# Antibody Fv design against a Tylenchina cullin neddylation domain

This site asks an antibody to satisfy several kinds of chemistry at once. Greasy helical side chains lie among acidic and basic ones, beside a loop whose polar groups need hydrogen-bond partners once water is displaced. The target is a cullin neddylation domain-containing protein from Tylenchina, possibly just one domain of it. Every structure and binding effect described here is a computational prediction, not a measurement.

Target sequence: MDLLKLQTAIKSDGENKKEQQEIEQSLEEDRKVVIQAAIVRVMKMRKKLQHNTLITEVVEQVTIRFQPRINLIKKCIDLLMEKEYIKRDEEEKNAYELFLRFSLLLGDVLLGQ

Starting Fv: VH: QVQLQQSRAELARPGASVKMSCKASGYTFTDFHIQWVKQRPGQALEWIGYIYPKYGETKNNQKFKDKATLTADKSSSTAYMQLSSLTSDDSAVYYCARGNFFLKYWGQGTTLTVSS VL: DIVLTQSPAILSVTPGDSVSLSCRASQSLEDALHWYQQRSHESPRLLITYADVQQSGIPSRFSGNGSGTDFTLNINSVETEDFGMYFCQQSYGSPLTFGGGTKLEIK

Numbering is sequential along each chain and follows no antibody scheme. A script chooses the swaps, and each mutant is built on and compared with the current lead, initially the starting Fv.

## 1. Light-chain D31V and Y50V

In our computational screen, D31V with Y50V is predicted to weaken binding greatly, and neither is kept. In the lead, light-chain Asp31 (CDR-L1) hydrogen-bonds to the backbone of target Ile70. Light-chain Tyr50 (CDR-L2) rests against target Val59, Gln67, Pro68 and Ile70 and hydrogen-bonds to Gln67. Valine side chains can make neither bond, a plausible cause, but the mutant cannot be placed reliably on the target.

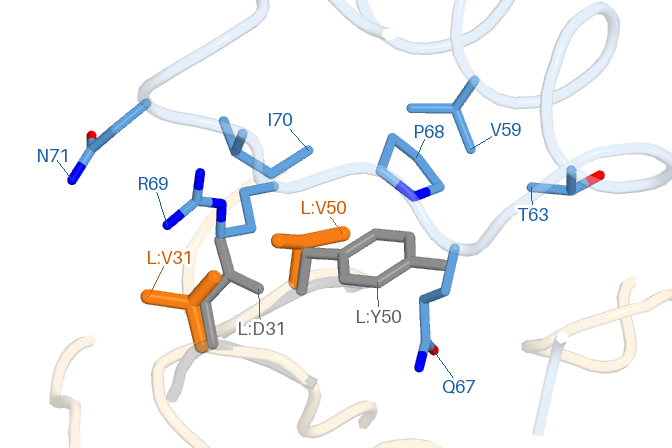
Light-chain Y50V and D31V are laid onto the earlier pose near target Val59, Gln67 and Ile70, with old side chains gray, new ones orange and target residues blue. Only one of the repeated predictions is pictured each time, with dashes for its possible hydrogen bonds; only those that persist from model to model count as bonds in the text.

## 2. Light-chain A32Y and D52E

Given A32Y and D52E, predicted binding rises, and this mutant becomes the current lead. Light-chain Ala32 (CDR-L1) only grazes target Gln67, whereas tyrosine lies against Gln67 and Arg69 and hydrogen-bonds to the Gln67 backbone. In CDR-L2, Asp52 scarcely reaches target Lys74, while the longer glutamate forms a salt bridge. Both swaps appear to close gaps, though their shares cannot be separated here.

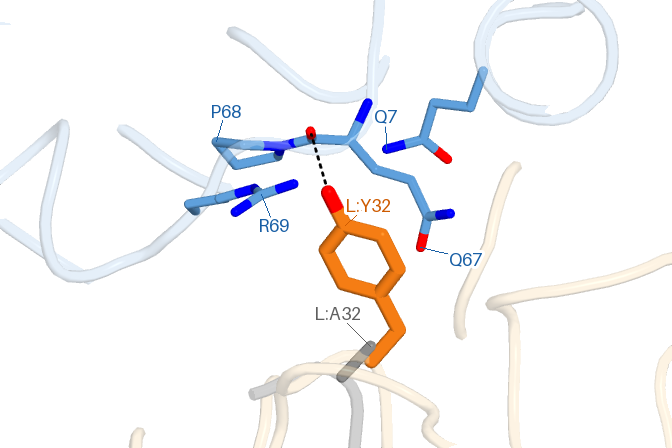
Light-chain A32Y is shown with target Gln67, Pro68 and Arg69.

## 3. Light-chain E30L

E30L improves predicted binding and joins the lead. Light-chain Glu30 (CDR-L1) has salt bridges to target Lys11 and Arg69. Leucine gives these up and leans on Arg69, which now pairs with light-chain Asp31. The likely benefit is a division of labor: leucine covers the arginine's hydrocarbon stem while the neighboring acid takes its charge.

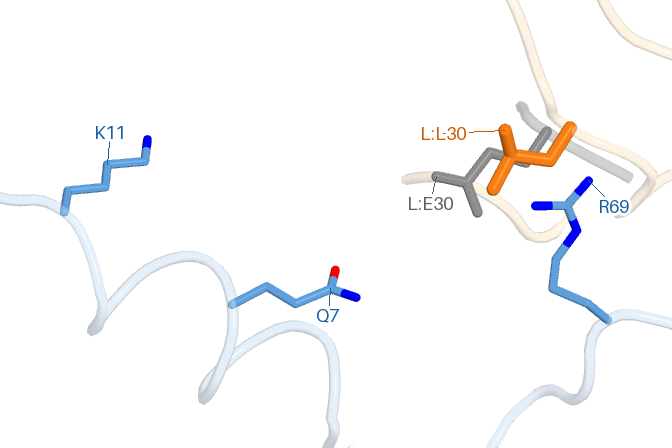
Light-chain E30L is shown with target Lys11 and Arg69.

## 4. Heavy-chain K104A and light-chain Y92K

The predicted effect of K104A with Y92K is favorable, and both are carried forward. Heavy-chain Lys104 (CDR-H3) loses its salt bridge to target Glu60, and light-chain position 92 (CDR-L3) loses marginal contact with target Leu4 and Gln67. Neither new residue engages the target steadily.

Instead, heavy-chain Arg98 pairs with Glu60, while heavy-chain Phe32 and Tyr52 settle against target Glu60 and Ile64, respectively. This rearrangement seems to outweigh contacts shed by heavy-chain Asn100 and light-chain Tyr50, but neither swap can be credited alone.

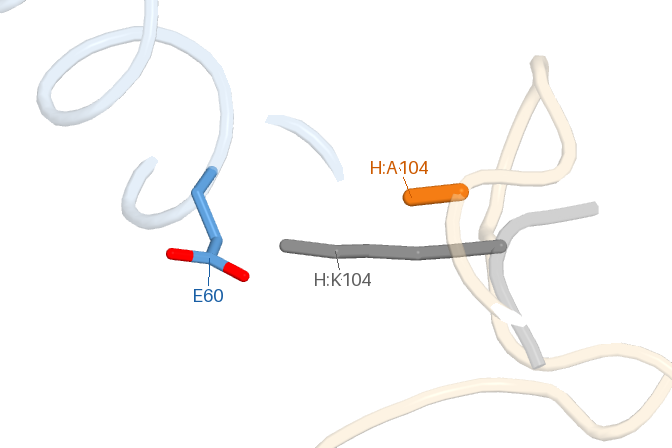
Heavy-chain K104A is shown with target Glu60.

## 5. Heavy-chain N100W and F101N

With N100W and F101N included, the binder is expected to fall far short of the current lead, which stays. In CDR-H3, Asn100 hydrogen-bonds to target Thr63 and sits against Thr63 and Ile64, while Phe101 covers Thr63, Phe66 and Gln67. The mutant has no trustworthy pose. Tryptophan may crowd a small polar niche, and asparagine may leave the ring's site underfilled.

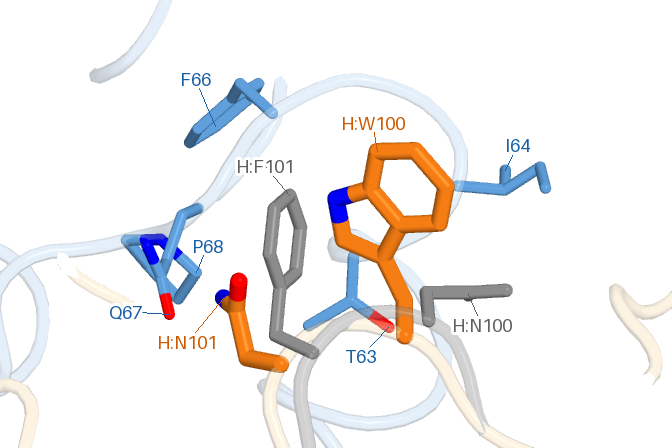
Heavy-chain N100W and F101N are laid onto the earlier pose beside target Thr63, Ile64, Phe66 and Gln67.

## 6. Heavy-chain D31S and F32L

D31S with F32L is predicted to weaken binding, so both CDR-H1 swaps are dropped. Heavy-chain position 31 only brushes target Ile64 with either residue. Phe32 lies against target Glu60, but leucine finds no lasting contact. Losing the ring is the likelier cause, although it is not tested alone.

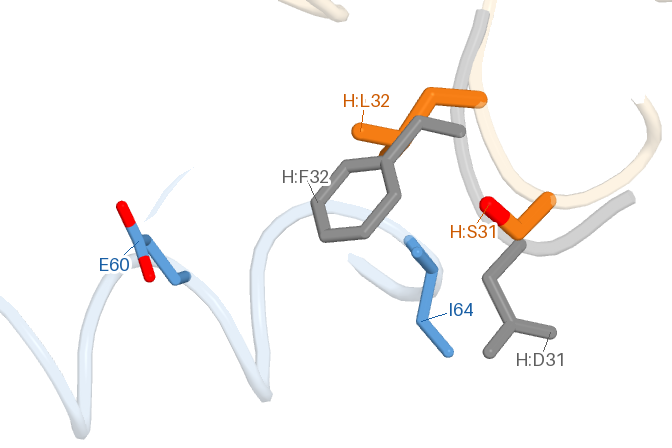
Heavy-chain F32L and D31S are shown with target Glu60 and Ile64.

## 7. Heavy-chain F101Y

Given F101Y, predicted binding stays about level, and the lead keeps phenylalanine. Tyrosine covers the same target residues, Thr63, Phe66 and Gln67. The ring apparently does the work, and the added hydroxyl is tolerated without finding a partner on the target.

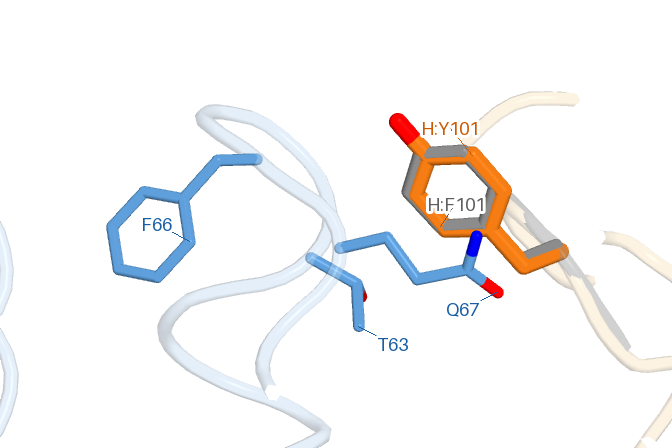
Heavy-chain F101Y is shown with target Thr63, Phe66 and Gln67.

## 8. Heavy-chain N100L and F101H

N100L with F101H sharply reduces predicted binding, and the pair is discarded. No dependable pose emerges. Leucine is close to asparagine in size but lacks the amide to bond with target Thr63. Histidine offers target Phe66 a smaller, more polar ring than phenylalanine does. Either mismatch could be responsible.

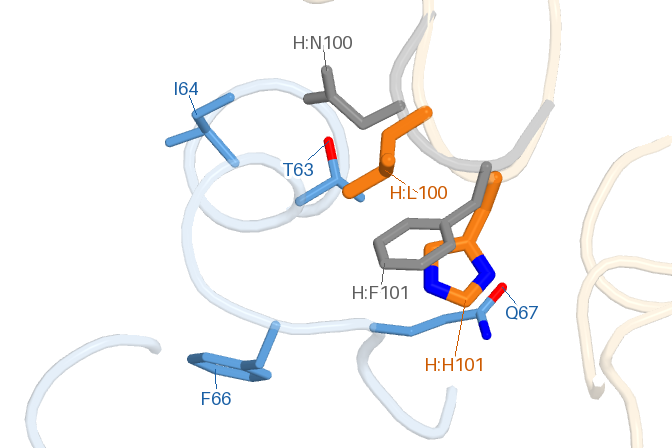
Heavy-chain N100L and F101H are laid onto the earlier pose near target Thr63, Ile64, Phe66 and Gln67.

## 9. Light-chain Y32K

The predicted effect of Y32K is detrimental, so tyrosine stays. Lysine still lies along target Gln67 but loses both the backbone hydrogen bond and the contact with Arg69. Heavy-chain Phe101 also slips off target Phe66. A flexible chain seems a poor substitute for a broad ring tipped with a hydroxyl.

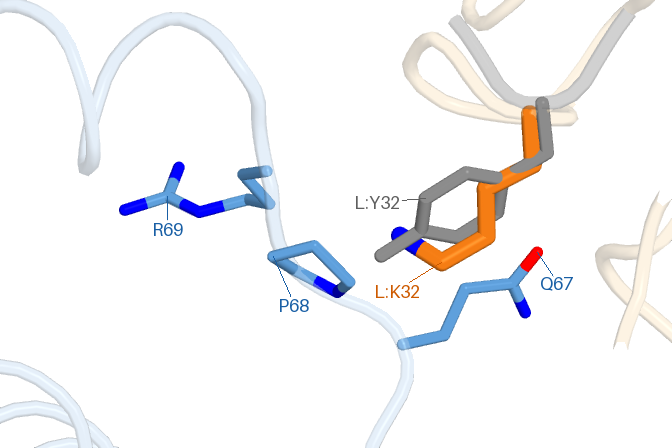
Light-chain Y32K is shown with target Gln67, Pro68 and Arg69.

## 10. Heavy-chain F102W and light-chain L30F

Carrying F102W and L30F, the binder is expected to trail the current lead by a wide margin, and neither is retained. Heavy-chain Trp102 (CDR-H3) keeps the contact with target Val59 and adds Glu60, while light-chain Phe30 still meets Arg69. Light-chain Val53 gains target Asn52, and heavy-chain Phe101 loses Phe66. These modest changes do not explain so large a drop.

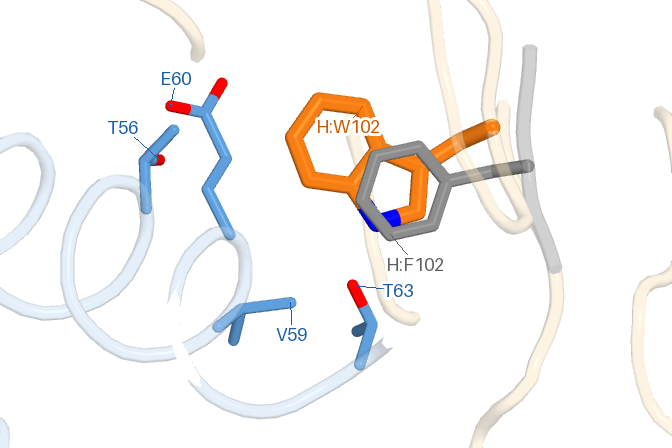
Heavy-chain F102W is shown with target Thr56, Val59, Glu60 and Thr63.

## 11. Light-chain L96F

L96F is predicted to leave binding essentially unchanged and is not adopted. Neither leucine nor phenylalanine at this CDR-L3 position holds a contact with the target, so the extra bulk presumably has nothing there to act on.

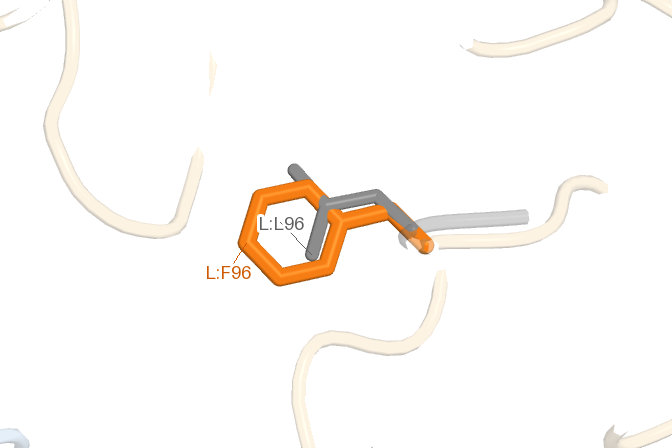
Light-chain L96F is shown, with no target residue close enough to draw.

## 12. Heavy-chain Y52R and light-chain D31N

Given Y52R and D31N, predicted binding drops, and the lead stands. Heavy-chain Tyr52 (CDR-H2) rests on target Ile64, but arginine makes no stable contact. Light-chain Asn31 merely skims the target loop, losing aspartate's salt bridge to Arg69 and hydrogen bond to the Ile70 backbone. Heavy-chain Phe32 and light-chain Leu30 also disengage. Both the lost ring and the lost charge may contribute.

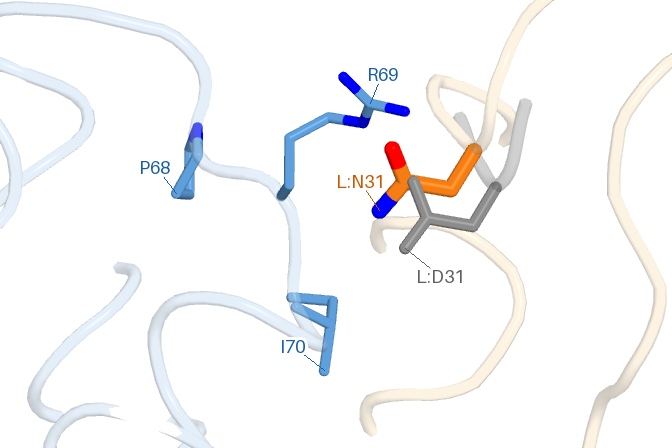
Light-chain D31N is shown with target Pro68, Arg69 and Ile70.

## 13. Light-chain Y32M

Y32M reduces predicted binding and is set aside. Like lysine, methionine keeps contact with target Gln67 but loses Arg69 and the backbone hydrogen bond. Since methionine is neutral, the shared problem is probably the missing ring and hydroxyl more than any charge repulsion.

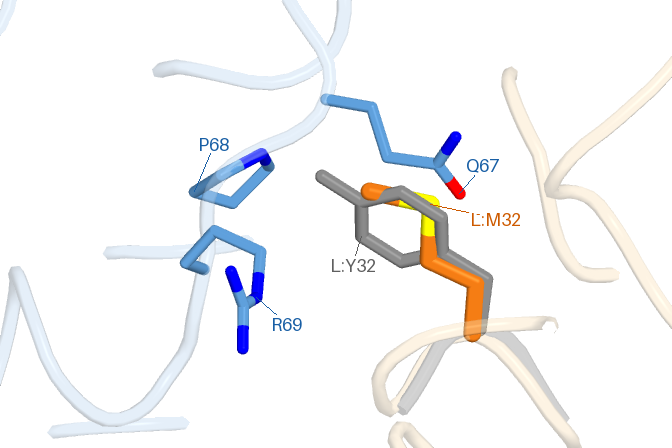
Light-chain Y32M is shown with target Gln67, Pro68 and Arg69.

## 14. Heavy-chain F32L and light-chain Y32A

The predicted effect of F32L with Y32A is detrimental, and both rings stay in the lead. Heavy-chain Leu32 leaves target Glu60 and just grazes Ile64, while light-chain Ala32 hardly reaches Gln67. Heavy-chain Arg98 and Tyr52 lose their partners too. New contacts elsewhere, including a light-chain Gln54 backbone hydrogen bond to target Asn52, apparently fail to compensate.

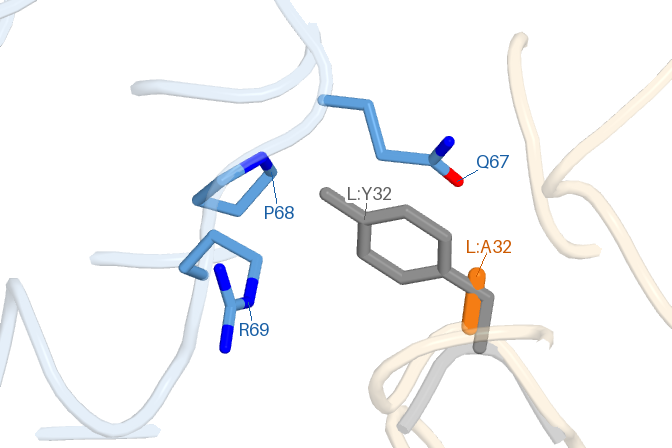
Light-chain Y32A is shown with target Gln67, Pro68 and Arg69.

## 15. Light-chain L30D and V53Y

With L30D and V53Y, the binder is expected to track the current lead closely, and it does not replace it. Light-chain Tyr53 (CDR-L2) keeps valine's contacts with target Ile55 and Ile70, adds Asn52 and hydrogen-bonds to Lys74. However, light-chain Asp30 leaves Arg69, Asp31 loses its salt bridge and hydrogen bond, and Tyr32 loses its bond to the Gln67 backbone. Gains in CDR-L2 may cancel losses in CDR-L1.

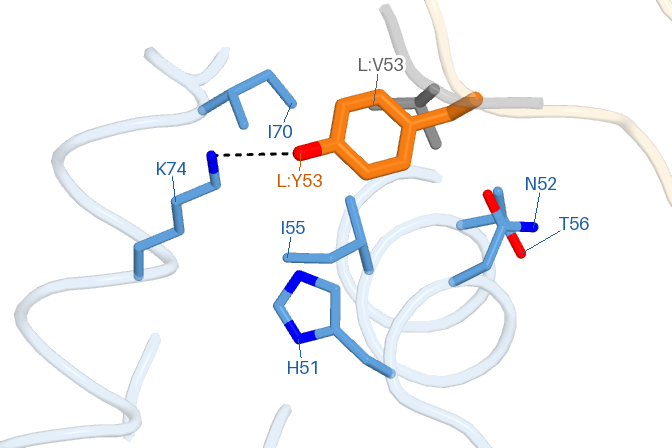
Light-chain V53Y is shown with target Asn52, Ile55, Ile70 and Lys74.

## The resulting design

Mutant 4 is the best overall, carrying heavy-chain K104A and light-chain E30L, A32Y, D52E and Y92K. It is predicted to bind far better than the starting Fv, with moderate confidence in the modelled interface.

Final Fv: VH: QVQLQQSRAELARPGASVKMSCKASGYTFTDFHIQWVKQRPGQALEWIGYIYPKYGETKNNQKFKDKATLTADKSSSTAYMQLSSLTSDDSAVYYCARGNFFLAYWGQGTTLTVSS VL: DIVLTQSPAILSVTPGDSVSLSCRASQSLLDYLHWYQQRSHESPRLLITYAEVQQSGIPSRFSGNGSGTDFTLNINSVETEDFGMYFCQQSKGSPLTFGGGTKLEIK

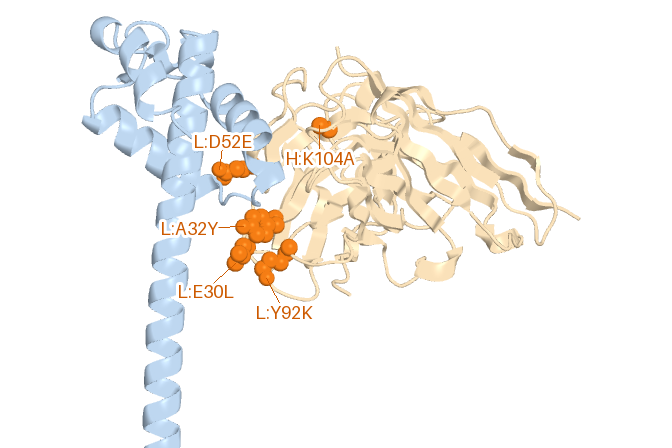
The final complex has the target in pale blue, the binder in pale orange and side chains that differ from the start as orange spheres.

## What this target wants from a binder

On the target loop from Gln67 to Arg69 and the adjoining Ile70, the predictions favor side chains that both pack and hydrogen-bond. Light-chain Tyr32 is the best-supported example, with Tyr50 and Ser91 also bonding to Gln67. Target Arg69 appears best served by light-chain leucine at 30 beside aspartate at 31.

Along the helical surface, the models favor heavy-chain Asn100 at target Thr63, phenylalanine or tyrosine at 101 against Phe66, and Phe102 on Val59. Heavy-chain Phe32 and Tyr52 cover target Glu60 and Ile64, and light-chain Val53 covers Ile55 and Ile70. Heavy-chain Arg98 and light-chain Glu52 meet the charges of target Glu60 and Lys74. Much of this rests on contacts or paired swaps, so individual contributions remain uncertain.

The predictions argue against replacing interface rings with small or flexible side chains, removing the charge from light-chain Asp31, changing heavy-chain 100 and 101 together, or enlarging heavy-chain 102 and light-chain 30 together. They also caution against judging a salt bridge in isolation, since giving one up can help when another binder residue takes over the charge.